The target was an RES domain-containing protein from Betaproteobacteria.

Target sequence: MSTNRCFLLSPHKRLSAASFQQARRHHGRWHRTGQQACYGFEHPALAMLEREVITNGRCLMPLYLHEARLPDTQSAPLDLRQVRAGQEQAVGGRFFDNPPQLLAVSSSSVCAEGTIYLISPKHPDFEQIKWSCLRTVNHISP

Starting nanobody, numbered sequentially along its chain: QVQLVETGGGLVQPGGSLRLSCTASGFTLSDKFTTWYRQAPGKQRELVAVILPDFDVTNYTDSVRGRFTISRDNTKNMVYLQMNSLKPEDTAVYYCNVPGGGSWGQGTQVTVSS

Predicted structure:
Amino acid sequence: MSTNRCFLLSPHKRLSAASFQQARRHHGRWHRTGQQACYGFEHPALAMLEREVITNGRCLMPLYLHEARLPDTQSAPLDLRQVRAGQEQAVGGRFFDNPPQLLAVSSSSVCAEGTIYLISPKHPDFEQIKWSCLRTVNHISP
Amino acid sequence: QVQLVETGGGLVQPGGSLRLSCTASGFTLSDKFTTWYRQAPGKQRELVAVILPDFDVTNYTDSVRGRFTISRDNTKNMVYLQMNSLKPEDTAVYYCNVPGGGSWGQGTQVTVSS
């Protein structure tokens, strides 16, 4: 059976479900300020690219690449690819606050062929995610 | 709080169709996520379909995509699930729900058998 996993970058070497209970201080593409949110990426390269774009190449703090092994579910992720531009925060905000399921997916705004995961820390199955720190990631110079 | 009533279940042969209805009282469905879930005996409750409140966006679990259609009638405060090309694997109790909105109802039984 296929392993269901995604990747993310964090300044913390260790992650657990508790790491995502604190409300976000800044809005993002799919969440509003004050919400709990977790974003995953289908590949480490996508995670790094998204961070580079978001920070405009200016984050000098070392980050850790993490793998999240997602629980085996019988349902496909909620597909948000059809959500219109400009509506992501409204739809994502409802998902993060009252998730009908653990996972939703959309296309990366940076690389449309890349899949991003929206993972709601408020869903009971969030506690089942297994976190592994893979390595340190330093700023990538051209 | 949230009162949701599911109707329209029944016994059908494989390949048949049913239309489930979800009626809300005490609040408006048009501004909420509304979902259909199902639970087969001995299995966990699983998502079937979702309709988003502010857009004509619907989503389905892969096993029903192309066969089931979720829709909304705001004038009747109802959400529907049209189930076509039914298979024995679709046999379950079907529930509608507004995530974060309260306890589950009784559901409606769908049985697909020869």

All structures, and all judgments of whether binding rose, fell or held, were computed rather than measured.

The first design combined F33Y in the binder's CDR1 with P99R in CDR3. The starting nanobody had no reliable placement on the target, so neither old residue had assignable contacts. The variant was predicted to bind less tightly than the start. It could not be placed either, leaving the result unexplained, and the start remained the working design.

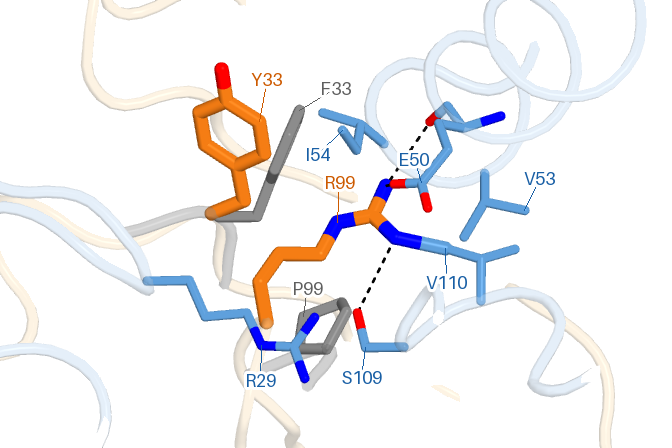
F33Y and P99R near target Arg29, Glu50, Val53 and Ile54, with the old binder laid onto the new pose (old side chains gray, new ones orange, target residues blue). Here and below, any dashes link polar atoms that lie close in one sampled model; the text goes by what most predictions agree on, which may be fewer bonds.

K32W replaced a flexible, charged CDR1 lysine, whose contacts were unknown, with a large aromatic residue. The prediction: a far better binder. The nanobody now took a defined pose, with Trp32 just grazing target Arg94 and Asn98. Such light contact hardly explained the gain, though the indole may have helped organize the loop. This became the working design.

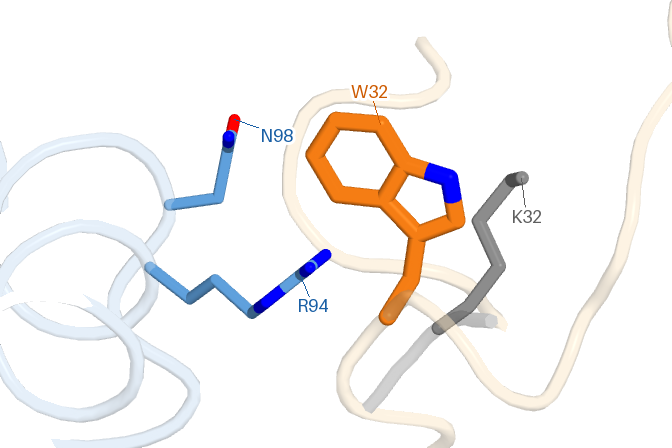
K32W beside target Arg94 and Asn98.

L52F enlarged a CDR2 leucine that rested against Val91 on a target helix. In the model, it seemed to diminish affinity greatly, and it was dropped. No dependable pose remained, perhaps because the ring lacked room in this arrangement of CDR2.

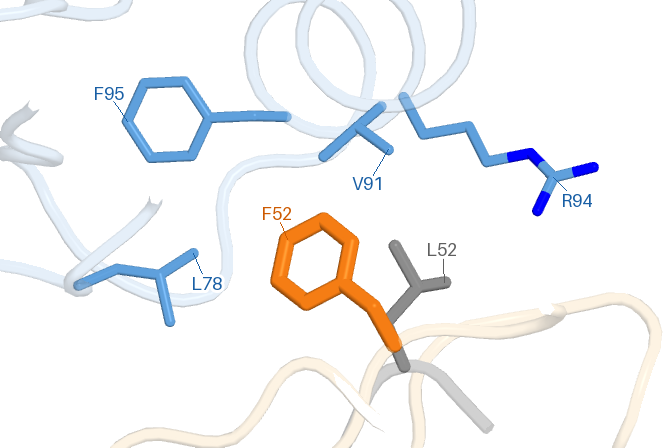
L52F with target Leu78, Val91, Arg94 and Phe95.

V57I added one carbon to a CDR2 valine lying against Leu78 and Leu80 in a target loop. So edited, the binder was expected to bind about as strongly as the working design. Ile57 kept both contacts and also reached target Val91, but the extra nonpolar contact apparently added little. Val57 was retained.

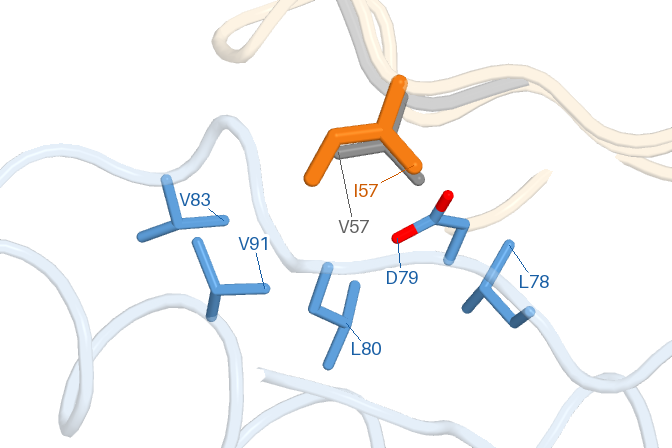
V57I among target Leu78, Leu80, Val83 and Val91.

The next design paired F33E with V57S. Binder Phe33 had nestled against target Leu78, Arg94, Phe95 and Pro100, and Val57 against the two target leucines. The variant was predicted to bind far less tightly than the working design. Its placement became uncertain. Putting a carboxylate and a hydroxyl against a largely nonpolar surface was probably costly, though their effects could not be separated.

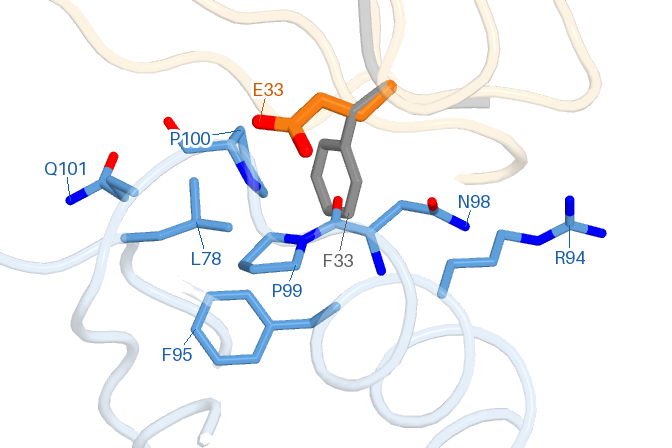
F33E, with the variant laid onto the earlier pose, near target Leu78, Arg94, Phe95 and Pro100.

W32A and T35W removed one CDR1 tryptophan and introduced another. Binder Trp32 had brushed target Arg94 and Asn98, and Thr35 had just reached target Pro100. The computed result: a much worse binder, without a settled pose. Losing the tryptophan that had helped earlier was a plausible cause, as was crowding at position 35.

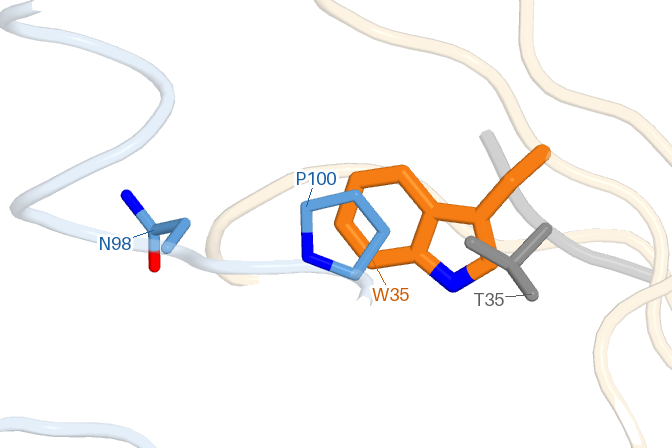
T35W beside target Asn98 and Pro100.

N59F replaced a CDR2 asparagine that made hydrogen bonds to the target's Ala76 backbone and to its Gln101. The substitution appeared to reduce predicted affinity sharply. The variant could not be placed with confidence, possibly because a phenyl ring cannot supply an amide's hydrogen bonds.

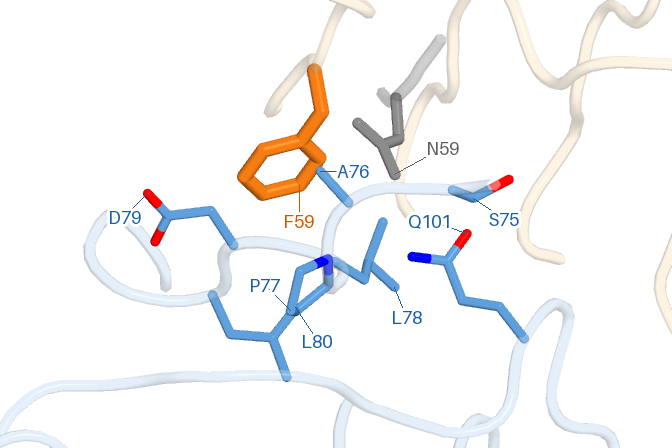
N59F near target Ala76, Leu78, Asp79 and Gln101.

W32S and F55N exchanged two binder aromatics for small polar residues. Trp32 had skimmed target Arg94 and Asn98, while Phe55 in CDR2 leaned on the target's helical Gln87 and Val91. With these substitutions, the nanobody was expected to bind much less strongly. No clear pose emerged. The result again fitted a need for Trp32, but the second change prevented a firm attribution.

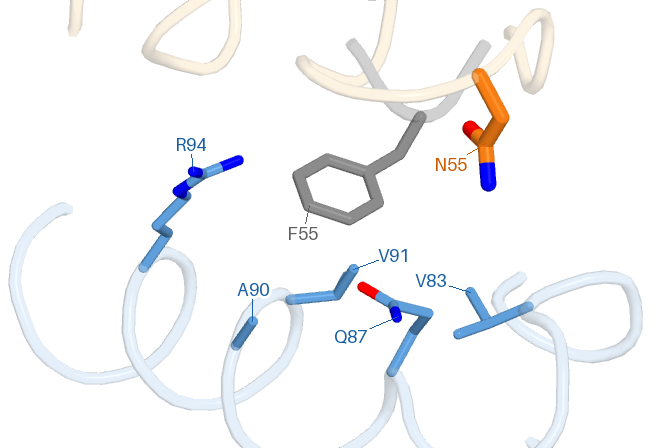
F55N with target Gln87, Ala90, Val91 and Arg94.

F33M and V57A kept both binder positions nonpolar. Phe33 had contacted target Leu78, Arg94, Phe95 and Pro100, and Val57 target Leu78 and Leu80. The variant was modelled as binding far less tightly than the working design. It too lacked a reliable placement, suggesting that nonpolar character alone was insufficient: the ring's shape, the valine's bulk or both probably mattered.

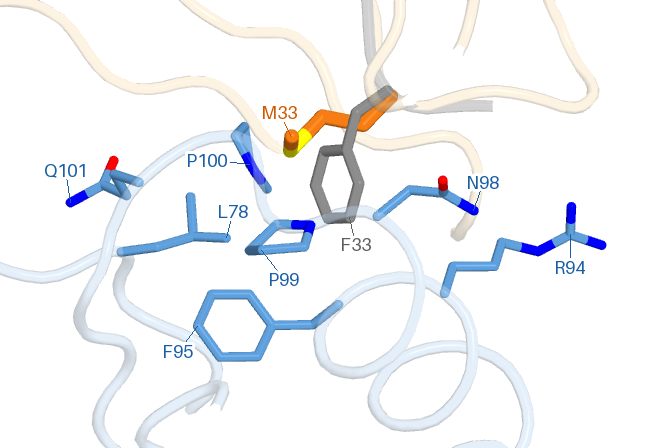
F33M, with the variant laid onto the earlier pose, among target Leu78, Arg94, Phe95 and Pro100.

N59D turned the binder amide that bonded to the target's Ala76 backbone and Gln101 into a similarly sized carboxylate. The prediction: a far worse binder, with no trustworthy pose. Aspartate adds a negative charge and cannot donate a side-chain hydrogen bond, and either difference might have been responsible.

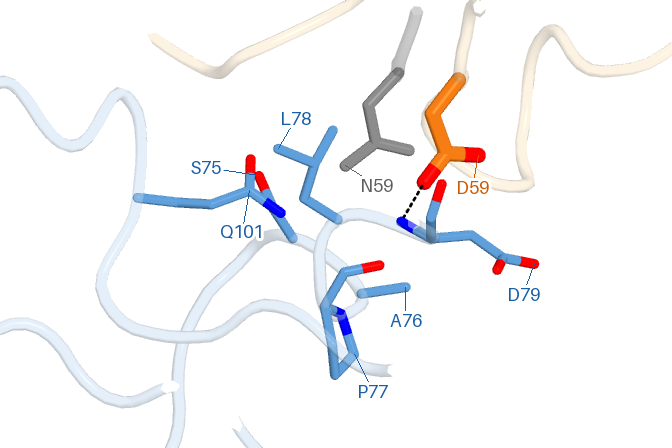
N59D beside target Ala76, Asp79 and Gln101.

F55L and G100L put a leucine into each of two binder loops. Phe55 in CDR2 had rested on target Gln87 and Val91, while Gly100 in CDR3 lightly touched target Asn98. The pair seemed to lower predicted affinity greatly, leaving no defined pose. Either loss of the ring or loss of glycine's compactness and flexibility could have been the cause.

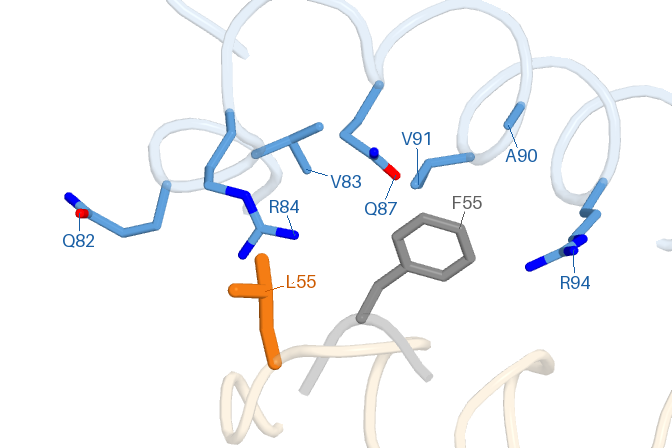
F55L near target Arg84, Gln87 and Val91.

N59W put an indole in place of the binder amide that hydrogen-bonded to target Ala76 and Gln101. With this substitution, the nanobody was expected to bind much less strongly, and its binding mode became unclear. Tryptophan can donate a hydrogen bond, but from a much bulkier frame. Together, the replacements of Asn59 suggested that this site suited a small, neutral amide. The working design still carried only K32W.

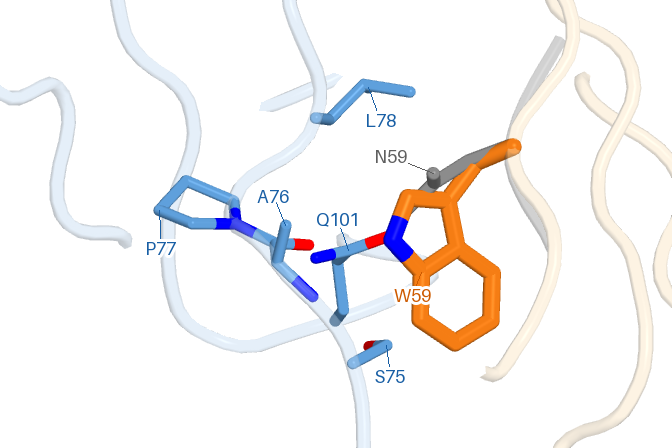
N59W, with the variant laid onto the earlier pose, near target Ala76, Leu78 and Gln101.

L52I and G100P altered the binder leucine lying on target Val91 and the glycine grazing target Asn98. The variant was predicted to bind far less tightly than the working design. Its contacts could not be assigned. Isoleucine branches nearer the backbone and proline restricts backbone rotation, so either could have distorted its loop.

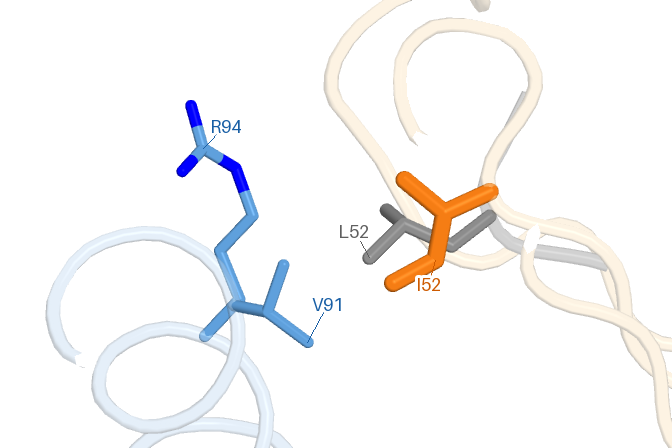
L52I beside target Val91 and Arg94.

P99V and G100I changed neighboring CDR3 residues. Binder Pro99 had sat against target Asn98 and Pro100, with binder Gly100 just reaching that asparagine. The computed result: a much worse binder, of uncertain placement. Two branched side chains may have disrupted a turn favored by proline and glycine.

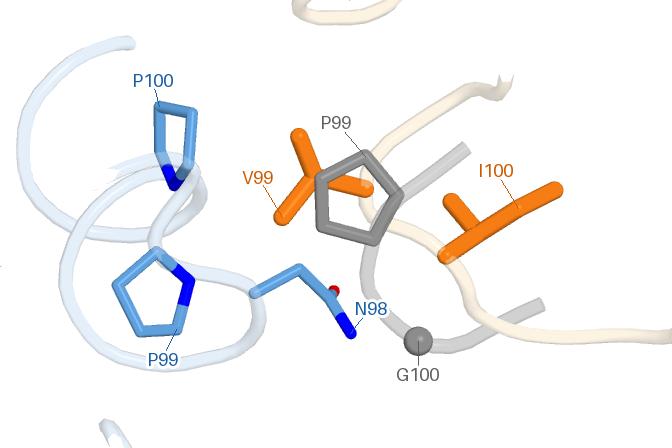
P99V and G100I with target Asn98, Pro99 and Pro100.

L52P and G100L again replaced the binder residues facing target Val91 and Asn98, respectively. The pair appeared to diminish modelled affinity greatly, and no convincing pose was found. Proline may have bent CDR2, or leucine crowded CDR3. Every design replacing Gly100 had fared badly, although each carried a second substitution.

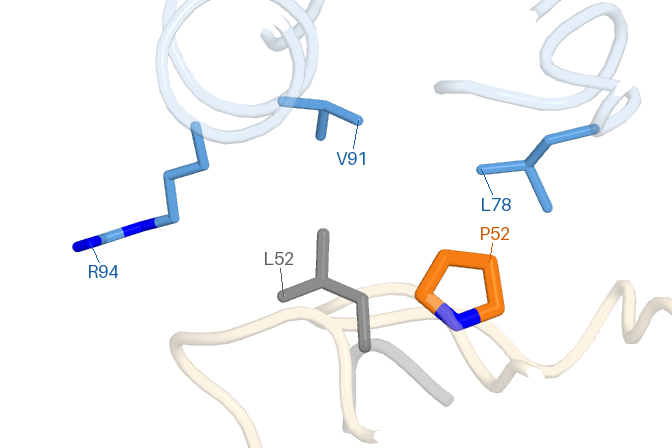
L52P near target Leu78, Val91 and Arg94.

F55V shrank the binder residue lying on target Gln87 and Val91, while G101L enlarged a CDR3 position with no consistent target contact. So edited, the nanobody was expected to bind much more strongly. Val55 now met target Arg84, and Leu101 still had no steady partner. Binder Phe33 gained target Val91, and binder Val50 and Leu52 gained target Leu78; meanwhile Leu52 left Val91 and Val57 left Leu78. The smaller valine may have let CDR2 settle differently, but Leu101 could have contributed indirectly. Both entered the working design.

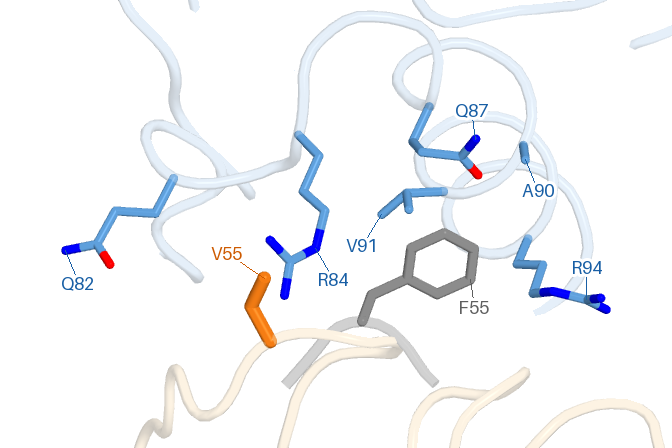
F55V with target Arg84, Gln87 and Val91.

L52F was then combined with D54Q in CDR2. Binder Leu52 by now lay against target Leu78 and Leu80, and Asp54 formed a salt bridge with target Arg84. The variant was predicted to bind more tightly, and it became the working design. Phe52 spanned target Leu78, Leu80, Val83 and Val91, while Gln54 gave up the salt bridge and only brushed target Ala90.

The pose also shifted. Binder Trp32 settled on target Asn98, Pro53 met target Arg94, and framework Gln44 hydrogen-bonded to target Gln74. Binder Val50 lost target Pro100, and Asn59 lost its earlier hydrogen bonds. The new ring probably filled the nonpolar patch more fully. Since L52F alone had fared badly, its fit seemed to depend on D54Q, the preceding substitutions or both.

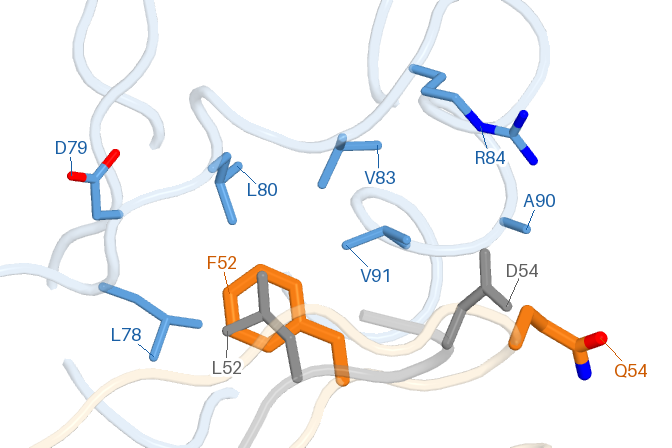
L52F and D54Q among target Leu78, Leu80, Val83, Arg84, Ala90 and Val91.

F33L and P53D changed the binder ring that contacted target Leu78, Val91, Arg94, Phe95 and Pro100, and the CDR2 proline resting on that arginine. The prediction: a far worse binder, which was not kept. Its pose was unresolved. Leucine may have underfilled the ring's site, or aspartate, despite the nearby positive charge, may have failed to hold the loop's shape.

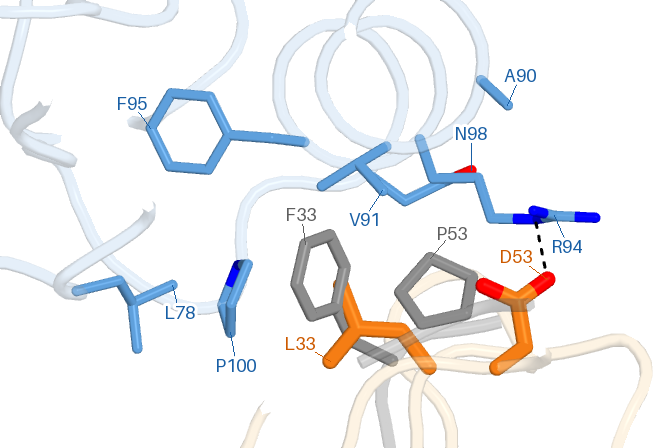
F33L and P53D near target Leu78, Val91, Arg94, Phe95 and Pro100.

The best design overall carried K32W, L52F, D54Q, F55V and G101L. It had a confidently modelled interface and was predicted to bind far better than the start.

Final sequence: QVQLVETGGGLVQPGGSLRLSCTASGFTLSDWFTTWYRQAPGKQRELVAVIFPQVDVTNYTDSVRGRFTISRDNTKNMVYLQMNSLKPEDTAVYYCNVPGLGSWGQGTQVTVSS

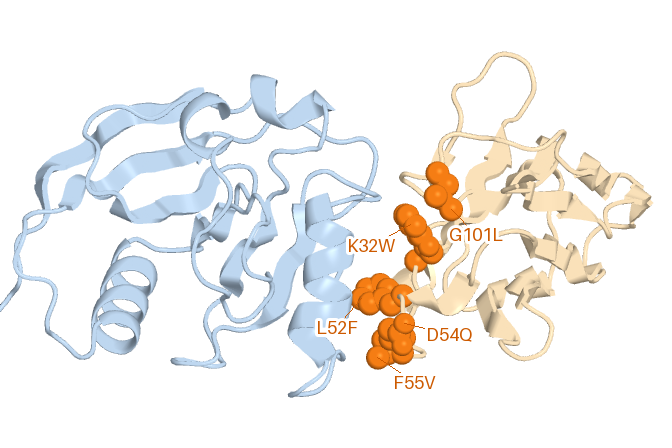
The final complex, with the target pale blue, the binder pale orange and side chains differing from the start as orange spheres.

The predictions favored a binder that covered the target's nonpolar patch around Leu78 and Val91 with phenylalanines at 33 and 52, supported by binder Val50, although Phe52 suited only the later background. Tryptophan at 32, against target Arg94 and Asn98, was the one gain traceable to a single substitution. Around these aromatics, the favored binder placed Val55 on target Gln87, Val57 on target Gln82 and Val83, Pro53 on target Arg94 and Pro99 on target Pro100. Hydrogen bonds joined binder Asn59 to the target's Asp79 backbone, Gln44 to target Gln74, and the Asp31 backbone to target Arg94.

The predictions disfavored aromatic or acidic residues at binder position 59, at least in the earlier pose. Less certainly, because the substitutions came in pairs, they also argued against shrinking the binder's Trp32 or Val57, removing its ring at 33, or replacing its Pro53, Pro99 or Gly100.